Engineer: The target is putative actin-depolymerizing factor 11 from a flowering plant, or possibly one domain of it, and the binder is an antibody Fv.

Target: MVLHDDCKLTFLELKERRTFRSIVYKIEDNMQVIVEKHHYKKMHGEREQSYEEFANSLPADECRYAILDIEFVPGERKICFIAWSPSTAKMRKKMIYSSTKDRFKRELDGIQVEFHATDLTDISLDAIRRRIN

Starting design: VH: QVQLVQSGAEVKKPGASVKVSCKASGYTFTSYFINWMRQAPGQGLEWMGWIFTGIGLTTYADKFQGRVTFTLDTSISTAYMELSRLRSDDTAVYYCAREDYYDDSGPFDYWGQGTLVTVSS VL: DVVMTQSPLSLPVTLGQPASISCRSSQSRPDNEREIEVHWYLQKPGQSPQLLIYLNSNLYSGVPDRFSGSGSGTDFTLKISRVEAEDVGVYYCMQNTLSPDTFGQGTKLEIK

This is the structural model for those sequences.
Amino acid sequence: MVLHDDCKLTFLELKERRTFRSIVYKIEDNMQVIVEKHHYKKMHGEREQSYEEFANSLPADECRYAILDIEFVPGERKICFIAWSPSTAKMRKKMIYSSTKDRFKRELDGIQVEFHATDLTDISLDAIRRRIN
Amino acid sequence: QVQLVQSGAEVKKPGASVKVSCKASGYTFTSYFINWMRQAPGQGLEWMGWIFTGIGLTTYADKFQGRVTFTLDTSISTAYMELSRLRSDDTAVYYCAREDYYDDSGPFDYWGQGTLVTVSS
Amino acid sequence: DVVMTQSPLSLPVTLGQPASISCRSSQSRPDNEREIEVHWYLQKPGQSPQLLIYLNSNLYSGVPDRFSGSGSGTDFTLKISRVEAEDVGVYYCMQNTLSPDTFGQGTKLEIK
């Protein structure tokens, strides 16, 4: 498994500068992990709209990794790692994403909470709030 | 052209091990699953498992768990299947076949020519 | 495990006549899992299997268009519009949608 240089750089931008609210990663067919997309932090505390933008970016039948920067209580931000593994994704790909997850996470220093999600209810704002608290 | 060339026929005694090679050419080796099947004389195809050549992840059918090992030498684009503690009912033709990582539930589009393994006392 | 059941197991056919082979899976998909899709292979006498149809109905490159595939759910069919001598062999359906991969038991097509 090889990481595109942007994987760590984009994560550091989210972590250190909080430029991004979320990042979506994909494993390409050459086994390189890439940044597929990222979403900017909204200026006006539009948490539900920002979350919907992130959630809509997750494909219904394909695996991804994602990072979500979330702060329900001021000053208590959490960097969440999401292993997106929908039940309708190809089984072989679910196994590949599962097997490479820990190695990829080690490249992203500062992850505080991990979610394994098979649908959006596993990572709803309420589900994330319950887990973090 | 895509090609999978397997090692030659083997004759083994019960209790021995056999290692079958599958050399790939004509494509990017590390982006595919290599599936292993066998076919006993006069019988149907039986899936043994796969190895993903990009990271060496393996899955073995329950029947072979503990006796079969899949390995790779990516420097020569070759996959290996080793079956240990051979019995007479392991006599079969063993096949490798490739499956594209990128395609959804992709087929086995290219097969090796098969390797006859005969286990007899 | 998904069991793939083929019918008939033996299929004698007169040259030039149509042939139909059925494959049935023991399940279409578990709750919210991926729907099963089937591939069809032909093993000619003394040869390795070769791909004919993938993902139920897609004709593999170089395969004559007298071959066709159809089906969904648990019922899948391979059809040959006009059987030729070169079509002799054993036909297998297979699924690799759910683990473990499973083959049908095979249908031997022969000219009578």
């Amino acid at each position: 498994m090889v990481l595109h240089d942007d994987c760590k750089l984009t994560f550091l931008e989210l972590k250190e500068r909080r430029t991004f609210r979320s990042i979506v990663y994909k494993i390409e067919d050459n086994m390189q992990v890439i940044v597929e997309k990222h979403h900017y932090k909204k200026m006006h505390g539009e948490r539900e709209q920002s979350y919907e933008e992130f959630a809509n970016s997750l494909p219904a039948d394909e695996c991804r990794y994602a990072i979500l920067d979330i702060e329900f209580v001021p000053g208590e931000r959490k960097i969440c790692f999401i292993a997106w593994s929908p039940s309708t994704a190809k089984m072989r790909k679910k196994m590949i994403y599962s097997s490479t997850k820990d190695r990829f996470k080690r490249e992203l220093d500062g992850i505080q909470v991990e979610f394994h999600a098979t649908d959006l209810t596993d990572i709803s704002l309420d589900a994330i709030r319950r887990r973090i608290n | 052209q895509v090609q999978l060339v397997q090692s030659g026929a083997e004759v083994k005694k019960p209790g021995a091990s056999v290692k079958v090679s599958c050399k790939a050419s004509g494509y990017t080796f590390t982006s595919y699953f290599i599936n292993w099947m066998r076919q006993a004389p006069g019988q149907g195809l039986e899936w043994m498992g796969w190895i993903f050549t990009g990271i060496g992840l393996t899955t073995y059918a329950d029947k072979f768990q503990g006796r079969v090992t899949f390995t790779l030498d990516t420097s020569i684009s070759t996959a290996y299947m080793e079956l240990s503690r051979l019995r007479s009912d392991d006599t079969a033709v063993y096949y490798c076949a490739r499956e594209d990582y990128y395609d959804d539930s992709g087929p086995f589009d290219y097969w090796g020519q098969g390797t006859l393994v005969t286990v007899s006392s | 495990d998904v069991v793939m059941t083929q019918s008939p197991l033996s299929l004698p056919v007169t040259l030039g006549q149509p042939a139909s082979i059925s494959c049935r899976s023991s399940q279409s998909r578990p709750d919210n899992e991926r729907e099963i899709e089937v591939h069809w292979y032909l093993q000619k006498p003394g040869q390795s299997p070769q791909l004919l149809i993938y993902l139920n109905s897609n004709l593999y490159s170089g395969v004559p268009d007298r071959f066709s595939g159809s089906g969904s759910g648990t019922d899948f069919t391979l059809k040959i519009s006009r059987v030729e001598a070169e079509d002799v062999g054993v036909y297998y359906c297979m699924q690799n949608t759910l683990s473990p991969d499973t083959f049908g038991q095979g249908t031997k097509l022969e000219i009578k």

Where does the antibody sit?

Analyst: On the target's helical stretch from Met91 to Thr100, the preceding loop with Thr88 and Lys90, and a patch around Asp29. All structures and binding effects here are computed predictions, not laboratory measurements. Antibody residues carry HC or LC for heavy or light chain, numbered sequentially along each; the others are the target's.

Engineer: The first candidate changes HC glutamate 99 to arginine, HC tyrosine 102 to tryptophan and LC glutamate 33 to aspartate. HC Glu99 forms salt bridges with Lys90 and Arg92, HC Tyr102 contacts Asp29 and Lys93, and LC Glu33 grazes the Thr88 region. What is the predicted consequence?

Analyst: Greatly reduced binding, with no reliable pose. Arginine probably repels the basic residues that glutamate pairs with, though the replacements aren't separated. The starting design remains the incumbent, our best so far.

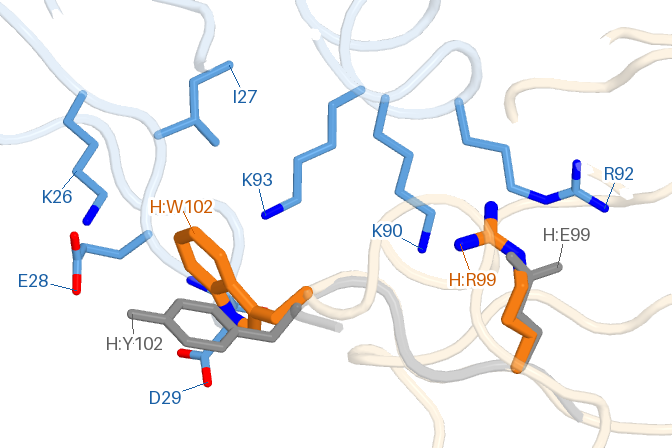
HC glutamate 99 to arginine and tyrosine 102 to tryptophan, overlaid on the earlier pose near Asp29, Lys90 and Arg92, with old side chains gray, new ones orange and target residues blue. Only one of the repeated predictions is pictured each time, with dashes for its possible hydrogen bonds; the text counts only contacts that most of the models share.

Engineer: Next come HC glutamate 99 to aspartate, HC tyrosine 101 to phenylalanine and LC arginine 34 to tyrosine. HC Glu99 has those salt bridges, HC Tyr101 lies against Asp29, Lys93 and Ile96, and LC Arg34 hydrogen-bonds to Thr88's backbone. Is binding weaker?

Analyst: Yes, predicted to be far weaker, and the placement is uncertain. A shorter acid and altered hydrogen-bonding groups could each contribute.

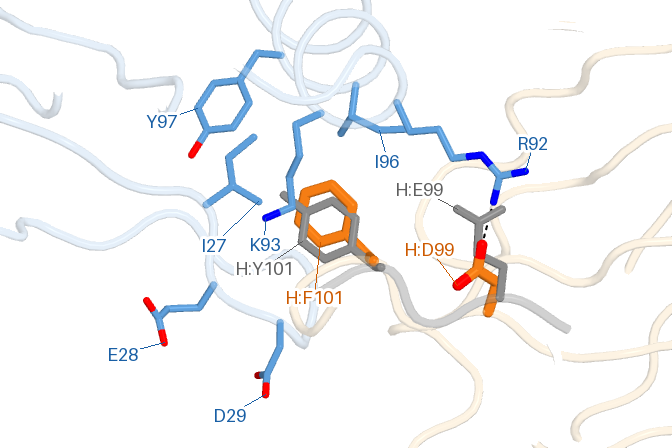
HC glutamate 99 to aspartate and tyrosine 101 to phenylalanine, with Asp29, Arg92, Lys93 and Ile96.

Engineer: Take HC tryptophan 50 to aspartate, LC threonine 97 to lysine and LC aspartate 101 to threonine. HC Trp50 rests on Arg92 and Met95, LC Thr97 brushes Met91, and LC Asp101 pairs with Arg92. Increased, decreased or unchanged?

Analyst: Sharply decreased in the prediction, without a dependable pose. Removing both aromatic cover and a countercharge from Arg92 is a plausible cause.

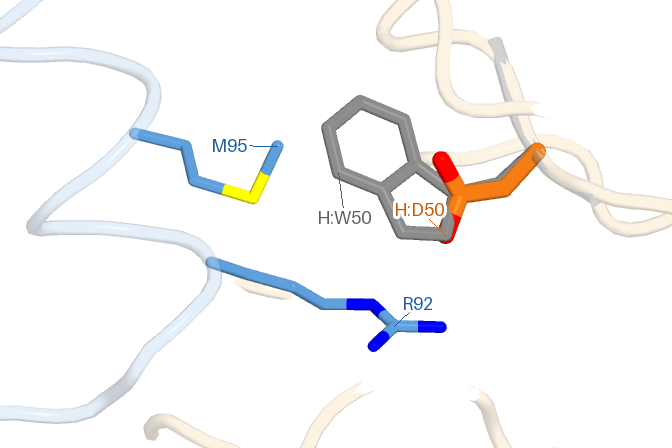
HC tryptophan 50 to aspartate, overlaid on the earlier pose beside Arg92 and Met95.

Engineer: HC leucine 57 to isoleucine alters a residue nestled against Met95, Ile96 and Ser99. Summarise the effect.

Analyst: Reduced predicted binding, and no trustworthy pose. Both side chains are hydrophobic and equal in size, so branching nearer the backbone may spoil the fit.

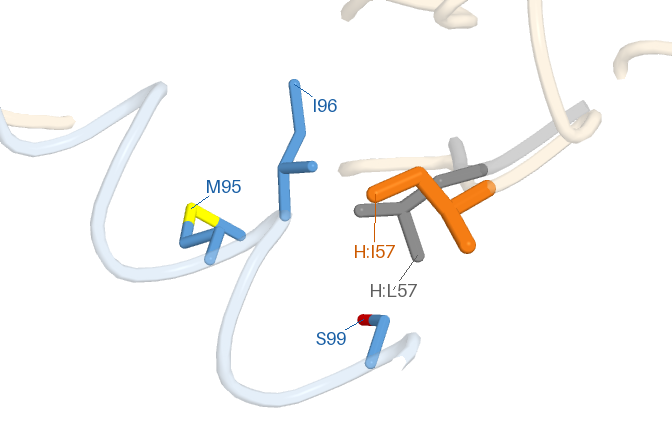
HC leucine 57 to isoleucine, with Met95, Ile96 and Ser99.

Engineer: Now HC tyrosine 102 to aspartate. The tyrosine leans on Asp29, and its backbone hydrogen-bonds to Lys93. Does this weaken binding?

Analyst: It is predicted to strengthen it, and this becomes the incumbent. HC Tyr101 gains a hydrogen bond to Ile27's backbone, which may help. However, the new aspartate sits near Asp29 and LC Arg34 near Lys90, both like-charge pairs, and HC Ile55 leaves Ile96. The contacts explain the gain poorly.

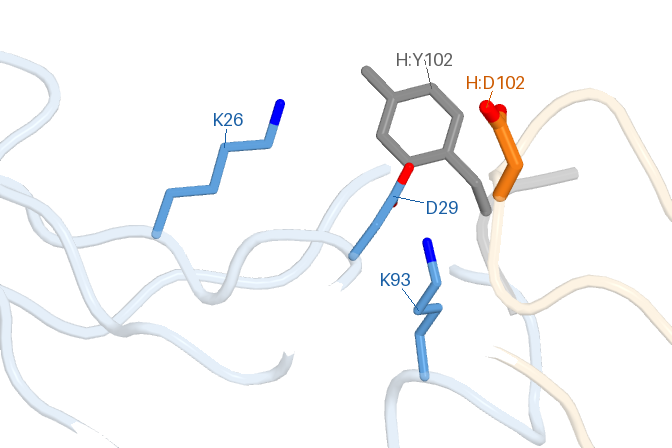
HC tyrosine 102 to aspartate, with Lys26, Asp29 and Lys93.

Engineer: On that background come HC serine 31 to tyrosine, HC tryptophan 50 to glutamate and HC isoleucine 55 to leucine. The serine hydrogen-bonds to Asp29's backbone, the tryptophan covers Arg92 and Met95, and the isoleucine meets Met31. How do you classify it?

Analyst: Modelled binding is greatly decreased, with no settled pose. Both candidates with an acid replacing HC Trp50 fare badly, suggesting the ring matters, though neither isolates it.

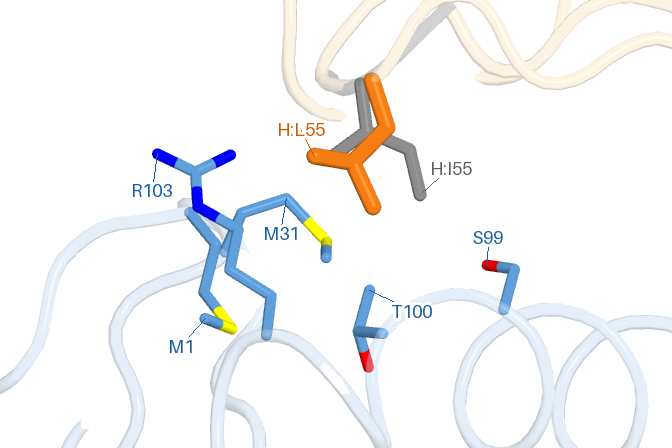
HC isoleucine 55 to leucine, overlaid on the earlier pose near Met31, Ser99 and Thr100.

Engineer: Consider HC aspartate 103 to asparagine, HC phenylalanine 108 to glutamate and LC arginine 34 to aspartate. HC Asp103, near Glu62, pairs with Lys93 and bonds through its backbone to Lys90. HC Phe108 grazes Arg92, and LC Arg34 contacts Thr88 and Lys90. What follows?

Analyst: Reduced binding is expected. HC Asn103 and LC Asp34 only skim the target, HC Glu108 makes no lasting contact, and HC Tyr101 loses its backbone bond to Lys93. The lost polar contacts probably outweigh any relief from repulsion.

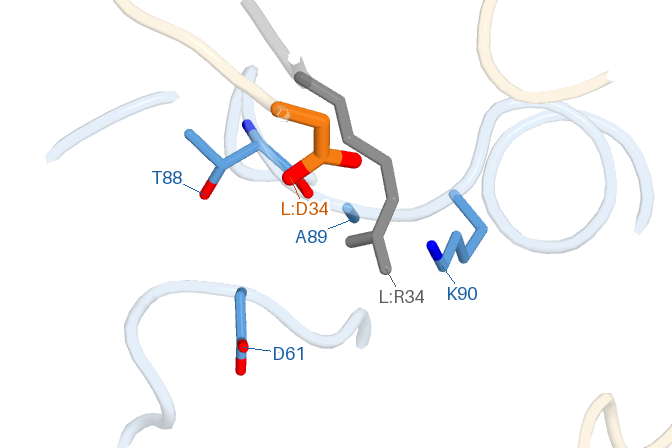
LC arginine 34 to aspartate, with Asp61, Thr88 and Lys90.

Engineer: HC glycine 106 to aspartate changes a position with no stable target contact. Is this a weaker binder?

Analyst: Stronger, in fact, by prediction, and it is the new incumbent. The aspartate makes no stable contact either, so direct interactions don't explain it. Longer-range attraction to this basic site is one possibility.

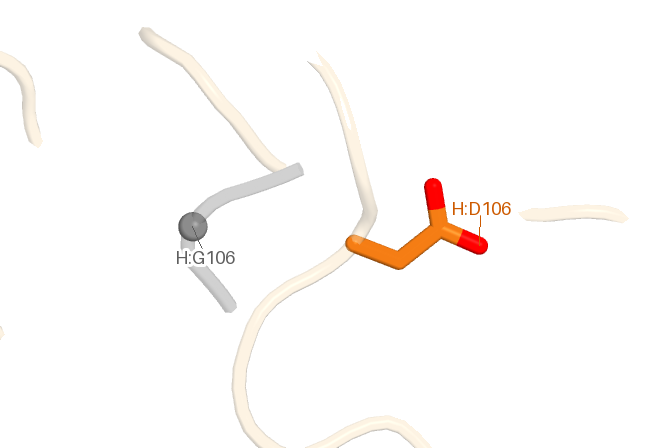
HC glycine 106 to aspartate, with the old binder overlaid on the new pose.

Engineer: HC asparagine 35 to glutamate replaces a hydrogen-bond partner of Arg92. Does binding rise, fall or hold?

Analyst: Computed binding falls steeply, despite a new salt bridge to Arg92. Among other shifts, HC Ile55 reaches Thr100 and HC Asp103 loses its backbone bond to Lys90. Arg92 already pairs with HC Glu99 and LC Asp101, so another acid may crowd in too much negative charge.

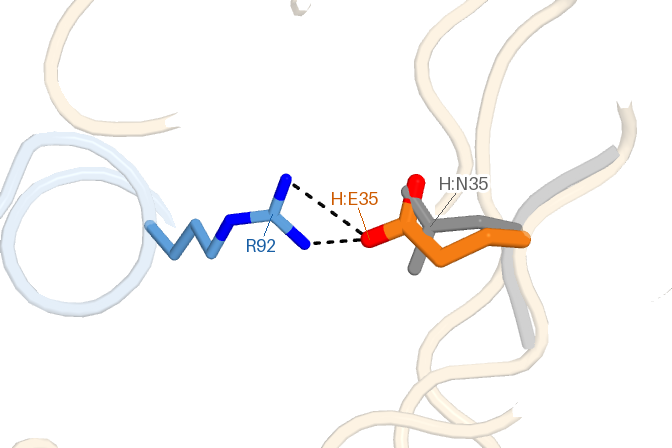
HC asparagine 35 to glutamate, with Arg92.

Engineer: What is the consequence of LC threonine 97 to serine, where the threonine just brushes Met91?

Analyst: Essentially unaltered predicted binding, so the incumbent stays. Serine has no persistent contact, and HC Asp103's backbone bond to Lys90 disappears, suggesting that neither that bond nor the brush with Met91 matters much.

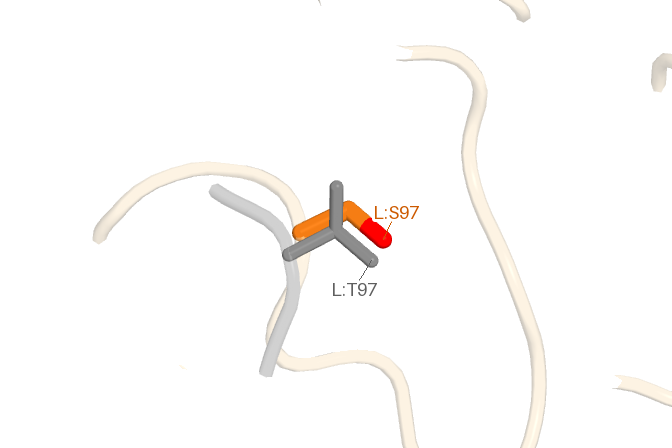
LC threonine 97 to serine, with no target residue near enough to draw.

Engineer: Next are HC threonine 30 to arginine, HC aspartate 103 to glutamine and LC aspartate 101 to tyrosine. HC Thr30 has no regular partner, HC Asp103 engages Lys90 and Lys93, and LC Asp101 pairs with Arg92. Is this candidate weaker?

Analyst: Yes, as modelled. HC Arg30 stays unengaged, HC Gln103 bonds to the backbones of Asp61 and Lys90, and LC Tyr101 hardly reaches Arg92. HC Asn35 loses its bond to Arg92. New hydrogen bonds appear elsewhere, but apparently cannot make up for the salt bridges.

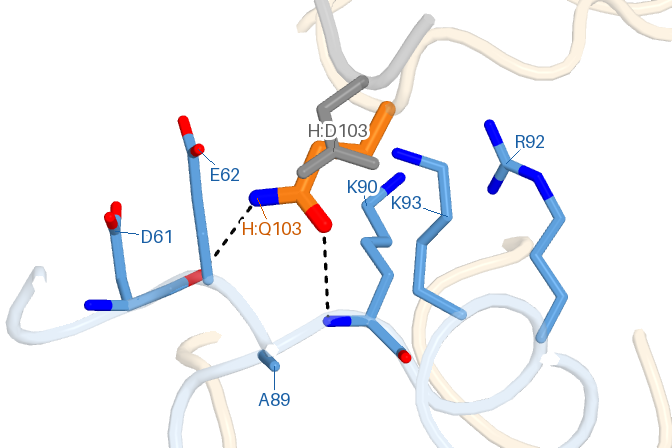
HC aspartate 103 to glutamine, with Asp61, Glu62, Lys90 and Lys93.

Engineer: Classify LC arginine 34 to glutamine alone. The arginine bonds to Thr88's backbone and lies against Thr88 and the like-charged Lys90.

Analyst: Predicted binding is decreased. Glutamine keeps the packing but drops the Thr88 hydrogen bond, which may be the cost, even though LC Glu37 gains a salt bridge to Lys90.

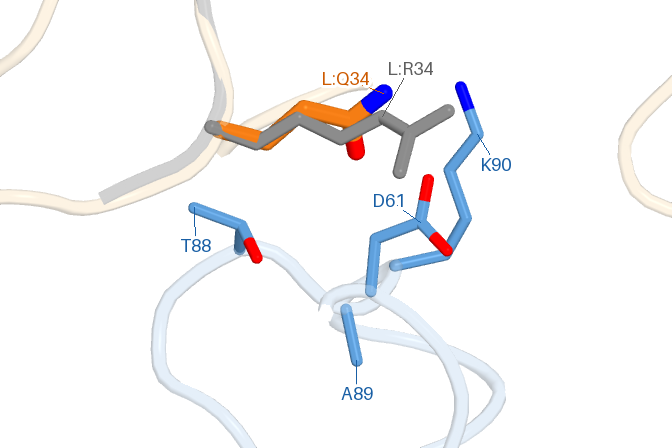
LC arginine 34 to glutamine, with Asp61, Thr88 and Lys90.

Engineer: Now LC glutamate 35 to proline, LC asparagine 96 to leucine and LC serine 99 to leucine. The glutamate has no lasting contact, the asparagine grazes Arg92, and the serine grazes Met91. Summarise the result.

Analyst: Enhanced predicted binding, making this the incumbent. LC Leu96 settles against Arg92 and LC Leu99 against Met91 and Met95, while LC Pro35 stays unengaged and HC Asp103 loses its packing against Lys93. Added nonpolar contact probably helps, but no single replacement can take the credit.

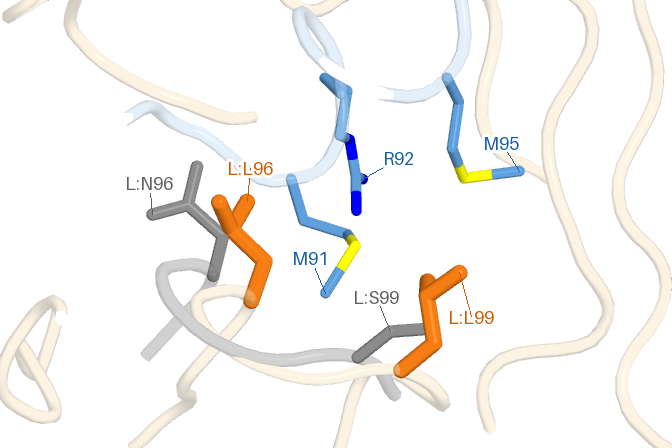
LC asparagine 96 to leucine and serine 99 to leucine, with Met91, Arg92 and Met95.

Engineer: HC proline 107 to alanine affects a residue with no consistent target contact. Does binding weaken?

Analyst: It is predicted to be about equivalent, so the incumbent stays. Alanine is likewise unengaged. HC Asp106 gains a salt bridge to Lys90 while HC Asp103 loses its bridge to Lys93, and these shifts may cancel.

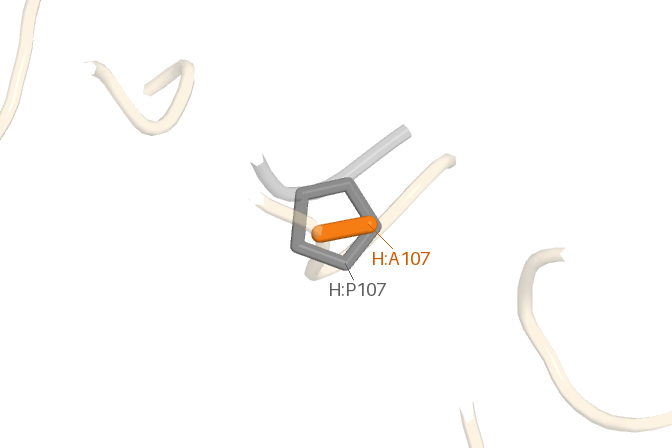
HC proline 107 to alanine, with no target residue near enough to draw.

Engineer: Which design is best overall?

Analyst: The one combining HC tyrosine 102 to aspartate, HC glycine 106 to aspartate, LC glutamate 35 to proline, LC asparagine 96 to leucine and LC serine 99 to leucine. It is predicted to bind far better than the start, with a confidently modelled interface.

Its sequence: VH: QVQLVQSGAEVKKPGASVKVSCKASGYTFTSYFINWMRQAPGQGLEWMGWIFTGIGLTTYADKFQGRVTFTLDTSISTAYMELSRLRSDDTAVYYCAREDYDDDSDPFDYWGQGTLVTVSS VL: DVVMTQSPLSLPVTLGQPASISCRSSQSRPDNERPIEVHWYLQKPGQSPQLLIYLNSNLYSGVPDRFSGSGSGTDFTLKISRVEAEDVGVYYCMQLTLLPDTFGQGTKLEIK

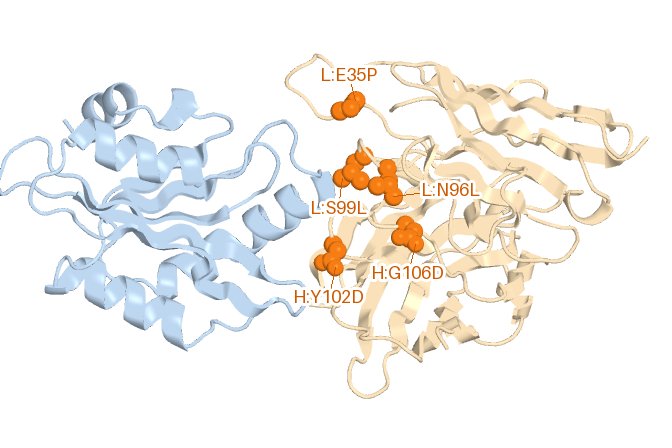
The final complex, with the target pale blue, the binder pale orange and side chains that differ from the start as orange spheres.

Engineer: So what does this target want from a binder?

Analyst: The predictions favor surrounding Arg92 with acids at HC Glu99 and LC Asp101, a neutral hydrogen-bond partner at HC Asn35, and packing from HC Phe33, HC Trp50 and LC Leu96. They favor hydrophobic side chains over Met31, Met91, Met95 and Ile96, supplied by HC Phe52, HC Ile55, HC Leu57 and LC Leu99. HC Ser31, HC Tyr101 and LC Arg34 hydrogen-bond to the target's backbone, and HC Asp103 pairs with Lys93. Aspartates at HC 102 and 106 are also favored, for less clear reasons.

They disfavor glutamate at HC 35, isoleucine at HC 57 and glutamine at LC 34. Judging only from combined replacements, they also argue against giving up HC Trp50 or the acids that pair with Arg92 and Lys93.